# Designing a minibinder for an Acinetobacter SMI1/KNR4 family protein

The starting design is a 67-residue minibinder that lays its second and third helices against its target, an SMI1/KNR4 family protein from Acinetobacter. All structures and outcomes here are computed, not measured in an assay.

Starting design: MRLFDFVREIVKKLPPEVAERLEETVNRFADRIDEDGKTDEELKEIAKREAHIVVLMFGYKPKEFGL

Target: MTDFVKELSACRVEGTQLPFYPEKVQGYTEQEVELIAKNLNLDIHGKFRDFLLQIGKCSGGLLLSDEFYMYDYRCEKDFFINYQKNIQEDDYMFDNQGKLDPVGKKIFFLSCEYETYLYYLFTSEQDNYVWFLDSAESAIWEKTNMTLLDYLKNYVFEKTKRNRFIDFDLTEEQINRSITGRLL

Here is the predicted structure of the unmutated complex.
Amino acid sequence: MTDFVKELSACRVEGTQLPFYPEKVQGYTEQEVELIAKNLNLDIHGKFRDFLLQIGKCSGGLLLSDEFYMYDYRCEKDFFINYQKNIQEDDYMFDNQGKLDPVGKKIFFLSCEYETYLYYLFTSEQDNYVWFLDSAESAIWEKTNMTLLDYLKNYVFEKTKRNRFIDFDLTEEQINRSITGRLL
Amino acid sequence: MRLFDFVREIVKKLPPEVAERLEETVNRFADRIDEDGKTDEELKEIAKREAHIVVLMFGYKPKEFGL
């Protein structure tokens, strides 16, 4: 079984200015994961399930940023849930010009980088590959060669290497909000 | 910037809190957009896609605002 806390912690660059609170890391319960799956029309299995059970409720700072809207301190409690439901009904950019069925794919919004790089999981699929859309270029979805774990490891490495200044100026309240999962 | 002109036209149709969030979002990525390498139609589509994302986050349907 994949240990996300161990794998992601090992990717943190030595000397990073980004805080990490390992004692705060918390997963959702199995019952909470089942409720999330029902409420958001998702197939939660494999590495995505392991991720939610291990760090979904609180990342402890492993994903301390505004890129993961499930943790984003700027989002109101319901914004992620509303977004997650609405993208399955959209007929403009989330259906890949009519080539995808977001409801049938049981799409999960993973992250947004640089405000325009959108990353998703198609939870109906047995593999855990991440899908990508550059909203500043087109509405065309591409399957990446990264699993969920591959994507998150690279994200943690690159983020801790760069030490974004804005992420470091957060108040204690904003930090606590930015590590707390909002899937429920 | 031409991108901001298109965003300003869209925000006229939006509730104030949605408009504020859209402007904030576009301000954060605008300097990465090579406007000289893009047509007006491409920039309008960028503005429209970002407006869709923000409007959906607030629980509205984009078609309510002509998007």
């Amino acid at each position: 079984m994949t240990d996300f806390v161990k794998e992601l912690s090992a990717c943190r660059v030595e000397g990073t200015q980004l805080p990490f609170y390992p004692e705060k890391v918390q997963g959702y319960t199995e019952q909470e994961v089942e409720l999330i799956a029902k409420n958001l029309n998702l197939d939660i299995h494999g590495k995505f399930r392991d991720f939610l059970l291990q760090i979904g409720k609180c990342s402890g700072g492993l994903l301390l940023s505004d890129e993961f809207y499930m943790y984003d301190y700027r989002c109101e409690k319901d914004f992620f849930i509303n977004y997650q439901k609405n993208i399955q009904e959209d007929d403009y950019m989330f259906d890949n010009q009519g080539k995808l069925d977001p409801v049938g794919k049981k799409i999960f919004f993973l992250s947004c980088e640089y405000e325009t790089y959108l990353y998703y999981l198609f939870t109906s699929e047995q593999d855990n590959y991440v899908w990508f859309l550059d909203s500043a270029e087109s509405a065309i979805w591409e399957k990446t060669n990264m699993t969920l774990l591959d994507y998150l490891k690279n994200y943690v490495f690159e983020k801790t290497k760069r030490n974004r200044f804005i992420d470091f100026d957060l108040t204690e309240e904003q930090i606590n909000r930015s590590i707390t999962g909002r899937l429920l | 910037m031409r991108l901001f002109d298109f965003v300003r036209e869209i925000v006229k149709k939006l509730p104030p809190e949605v408009a504020e969030r859209l402007e904030e979002t576009v301000n954060r990525f605008a300097d990465r957009i090579d406007e000289d390498g893009k047509t007006d139609e491409e920039l309008k589509e960028i503005a429209k896609r970002e407006a869709h994302i923000v409007v959906l986050m607030f629980g509205y349907k984009p078609k309510e605002f002509g998007l």

The binder's helix 2 lies along the target's Tyr114, Glu115 and Thr116. Helix 3 runs from the target's Ser135 loop past Tyr92 to Tyr83 and Tyr69. Each round alters the reference, meaning the best design so far. Substituted residues always belong to the binder, and the partners they touch to the target.

1. In helix 3, Glu50 hydrogen-bonds to the target's Ser135, and Leu56 rests against Tyr83, Asn86 and Phe94. How would affinity compare with Glu50Gln and Leu56Lys? It is predicted to be higher, and this becomes the reference. Gln50 adds hydrogen bonds to Thr116 and the Ser135 backbone, while Lys56 forms a salt bridge with Asp90. Shedding negative charge and adding positive charge probably suits this acidic surface, though neither substitution can be credited alone.

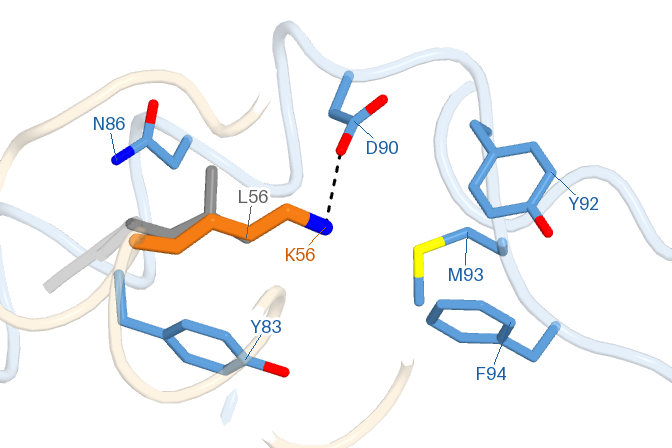
Leu56Lys, with the old side chain gray, the new one orange, and target residues including Tyr83, Asn86 and Asp90 blue. Here and below, any dashes link polar atoms that lie close in one sampled model; the description keeps to bonds found in a majority of the models.

2. Arg49 hydrogen-bonds to the backbone of the target's Ser135 loop, and Met57 nestles among Tyr69, Phe79, Tyr83 and Phe109. Is binding lost with Arg49Trp and Met57Tyr? Yes, predicted binding declines sharply. The binder shifts, Trp49 gives up the backbone bonds, and Tyr57 leaves most of the aromatic pocket to bond with Asp72. Either loss could be responsible.

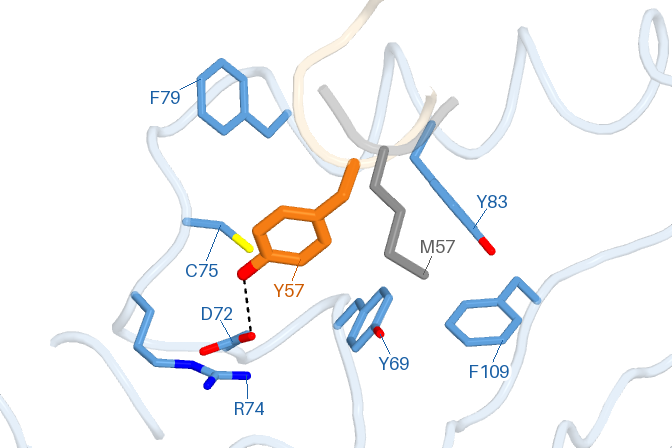
Met57Tyr with the target's Tyr69, Asp72, Phe79 and Tyr83.

3. In helix 3, Ile46 touches the target's Ala136 and Lys56 pairs with Asp90. Would Ile46Val and Lys56Met make a stronger or weaker binder? Neither: predicted binding is comparable, and the reference stays. Val46 still meets Ala136, and Met56 lies along Tyr83, Asn86, Ile87 and Asp90. The salt bridge at 56 seems dispensable, although a new one between binder Lys63 and target Asp91 may compensate.

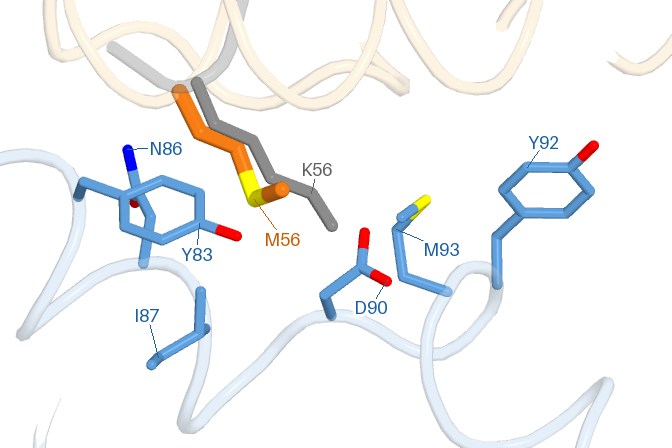
Lys56Met with the target's Tyr83, Asn86, Ile87 and Asp90.

4. Arg49 and Gln50 both hydrogen-bond to the target's Ser135 loop, and Gln50 also reaches Thr116. Imagine a version differing only by Arg49Lys and Gln50Asn: how would its affinity compare? It is predicted to be lower than the reference's. Lys49 trades the loop for Tyr92 and Met93, and Asn50 keeps Ser135 but loses Thr116. Similar chemistry with less reach appears insufficient here.

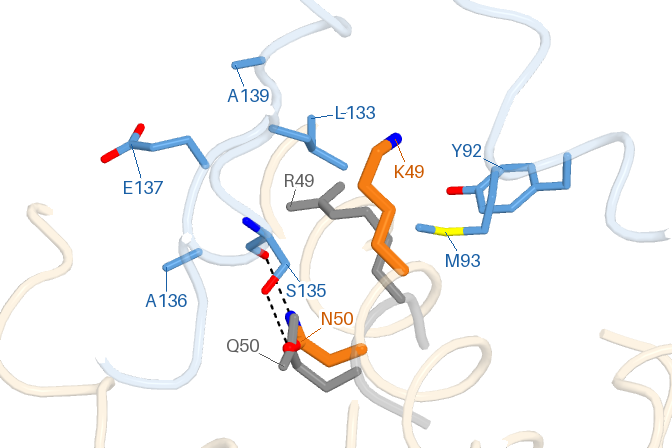
Arg49Lys and Gln50Asn with the target's Tyr92, Met93 and Ser135.

5. In helix 2, Arg21 pairs with the target's Glu115 and touches Phe79, while Arg28 leans on Tyr114. Is binding lost with Arg21Lys and Arg28Gln? Yes, modelled binding falls steeply. Lys21 loses both partners yet stays near the like-charged target Arg74, and Gln28 moves to Glu115. Repulsion without a balancing salt bridge may contribute, but the two substitutions cannot be separated.

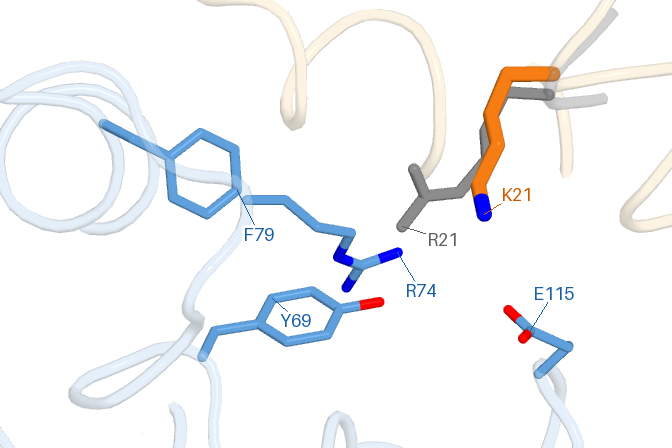
Arg21Lys with the target's Arg74, Phe79 and Glu115.

6. Glu45 in helix 3 hydrogen-bonds to the target's Tyr92, and Gly59 in the following loop grazes Asn82 and Asn86. Would Glu45Met and Gly59Tyr give a stronger or weaker binder? Much weaker, by prediction. Met45 finds no lasting partner, and Tyr59 lies against Asn82. The lost hydrogen bond may matter, or the loop may need glycine's flexibility.

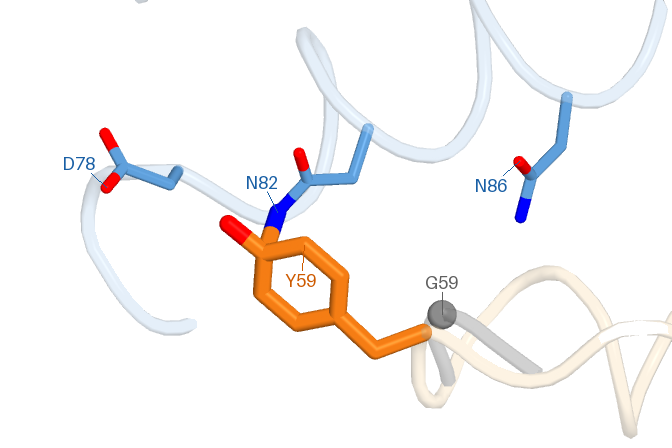
Gly59Tyr with the target's Asp78, Asn82 and Asn86.

7. Loop residue Ile33 touches the target's Glu137, and Gly59 skims Asn82 and Asn86. How would affinity compare with Ile33Arg and Gly59Tyr? It is expected to be far lower. The binder cannot be placed reliably, so contacts offer no explanation. Tyr59 is shared with round 6, which casts suspicion on it without isolating it.

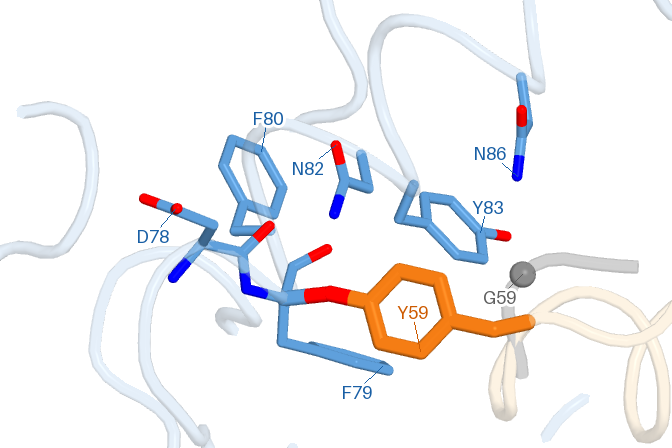
Gly59Tyr with the target's Phe79, Asn82, Tyr83 and Asn86.

8. At the end of helix 3, Met57 occupies the target's aromatic pocket and Phe58 touches Phe79. Is binding lost with Met57Phe and Phe58Tyr? No, predicted binding improves, and this becomes the reference. Phe57 keeps Tyr69, Phe79, Tyr83, Phe109 and Glu115, along with a backbone hydrogen bond to Asn82, and Tyr58 keeps Phe79. With the partners unchanged, a rigid ring may simply fill the pocket better, though Tyr58 could also contribute.

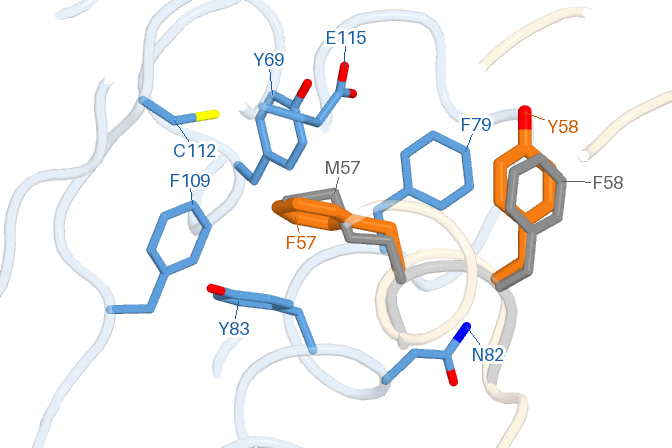
Met57Phe and Phe58Tyr with the target's Tyr69, Phe79, Tyr83 and Phe109.

9. Loop residue Asp36 has no regular partner, while His52 in helix 3 rests on the target's Tyr92. Would Asp36Lys and His52Arg make a stronger or weaker binder? Far weaker, as computed. No dependable bound arrangement emerges, leaving the cause open.

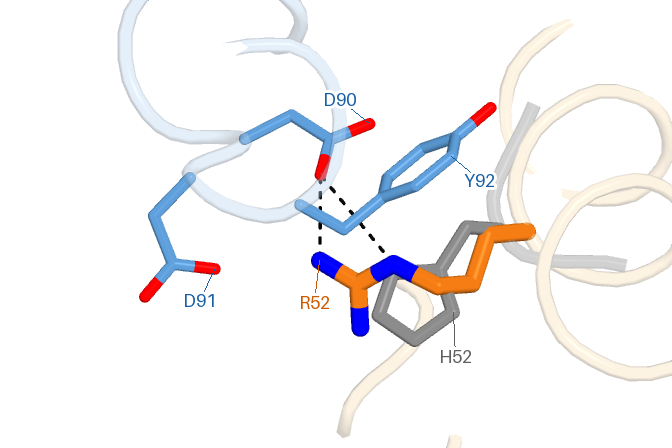
His52Arg with the target's Asp90, Asp91 and Tyr92.

10. His52 meets the target's Tyr92, whereas nearby binder Val54 makes no persistent contact. Imagine only His52Arg and Val54Ile: how would affinity compare? It is predicted to be far lower. Arg52 touches Tyr92 and Met93, and Ile54 remains uninvolved. On helix 2, Glu17 and Arg21 lose their salt bridges to the target's Lys77 and Glu115, suggesting a disturbance that spreads across the interface.

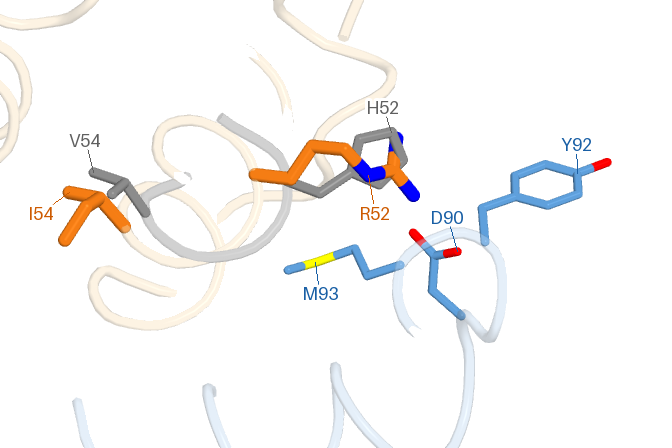
His52Arg and Val54Ile with the target's Asp90, Tyr92 and Met93.

11. Loop residue Thr39 has no settled partner, and His52 lies against the target's Tyr92. Is binding lost with Thr39Ser and His52Arg? Yes, predicted binding drops greatly. Arg52 gains a salt bridge with Asp90, but the same helix 2 bridges disappear. Three large declines with different companions make Arg52 the likely cause, despite its complementary charge.

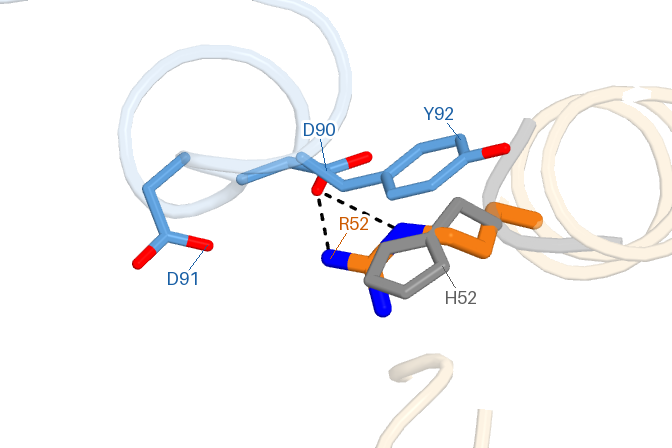
His52Arg beside the target's Asp90, Asp91 and Tyr92.

12. Leu43 in helix 3 has no stable target contact, and Lys56 pairs with the target's Asp90. Would Leu43Lys and Lys56Met give a stronger or weaker binder? Much weaker, as modelled. Lys43 gains no partner, and Met56 still lies along Tyr83 and Asn86. Because Met56 is tolerated in round 3, albeit in a different background, suspicion falls on Lys43, which may unsettle the binder's own fold.

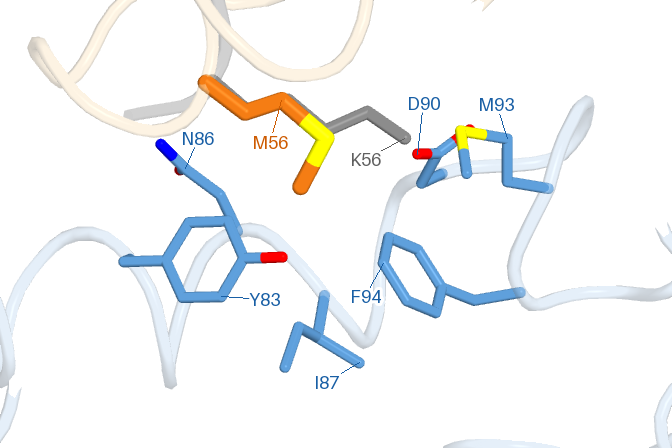
Lys56Met with the target's Tyr83, Asn86, Asp90 and Phe94.

13. Phe57 fills the target's aromatic pocket, and Tyr58 touches Phe79. How would affinity compare with Phe57Tyr and Tyr58His? It is predicted to be far below the reference's. Tyr57 keeps Tyr69 but turns toward Cys75, hydrogen-bonding to Asp72 and Arg74, while His58 loses Phe79. As in round 2, the hydroxyl seems to draw the ring out toward polar partners, though His58 may share the blame.

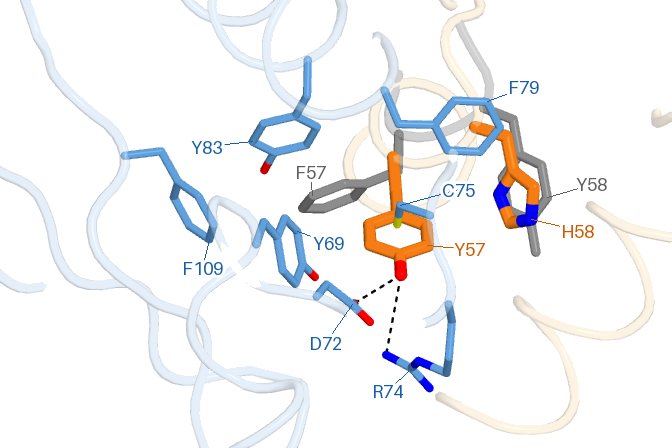
Phe57Tyr and Tyr58His with the target's Tyr69, Asp72, Arg74 and Phe79.

14. Gln50 hydrogen-bonds to the target's Thr116 and Ser135, and Lys56 extends to Asp90. Is binding lost with Gln50Ser and Lys56Val? Yes, computed binding declines. The binder shifts, Ser50 holds no partner, and Val56 touches Tyr83, Asn86 and Phe94 but not Asp90. One or both side chains are probably too short.

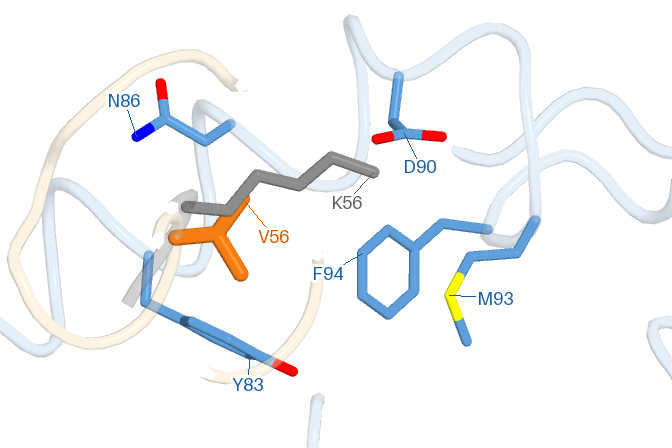
Lys56Val with the target's Tyr83, Asn86, Asp90 and Phe94.

15. Arg21 now bonds to the target's Tyr69 as well as Glu115, and loop residue Tyr60 makes a backbone hydrogen bond to Asn86. Would Arg21Leu and Tyr60Gln make a stronger or weaker binder? The prediction is far weaker. Leu21 touches only Phe79, and Gln60 scarcely reaches Asn86. Together with round 5, this suggests that arginine's polar contacts matter at 21, although losing Tyr60 may also be costly.

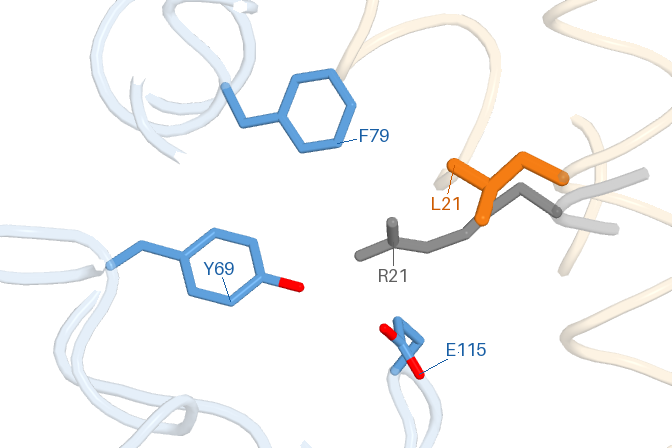
Arg21Leu with the target's Tyr69, Phe79 and Glu115.

The best design comes from round 8 and carries Glu50Gln, Leu56Lys, Met57Phe and Phe58Tyr. It is predicted to bind far better than the start, with a confidently modelled interface.

Final design: MRLFDFVREIVKKLPPEVAERLEETVNRFADRIDEDGKTDEELKEIAKRQAHIVVKFYGYKPKEFGL

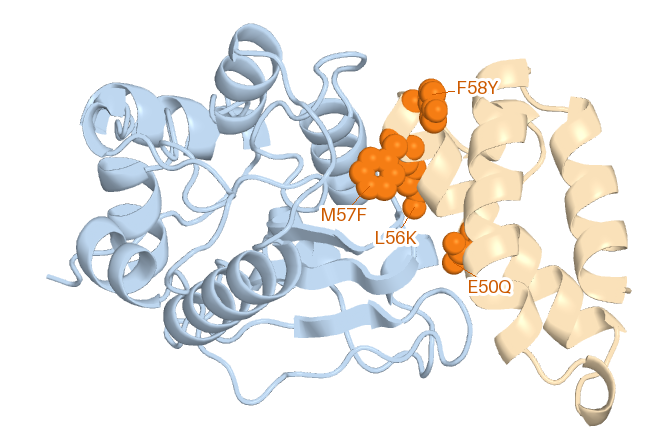
The final complex, with the target pale blue, the binder pale orange, and side chains that differ from the start as orange spheres.

Because substitutions come in pairs, the preferences of single positions are inferences. The predictions favor a helix 3 anchored by Phe57 among the target's Tyr69, Phe79, Tyr83 and Phe109, with Tyr58 alongside. Binder position 56 suits a long side chain, lysine or possibly methionine, that reaches the target's Asp90. Arg49 and Gln50 supply the reach and hydrogen bonds for the target's Ser135 loop and Thr116, while His52 rests on the target's Tyr92. On helix 2, the favored arrangement pairs Arg21 with target Glu115, Glu17 with target Lys77, and Arg28 with target Tyr114.

In the binder, the predictions disfavor tyrosine at 57 or 59, arginine at 52, lysine at 43, shorter side chains at 50, and replacing Arg21 or Arg49. They favor keeping both helices seated over gaining a new salt bridge or hydrogen bond at the expense of existing contacts.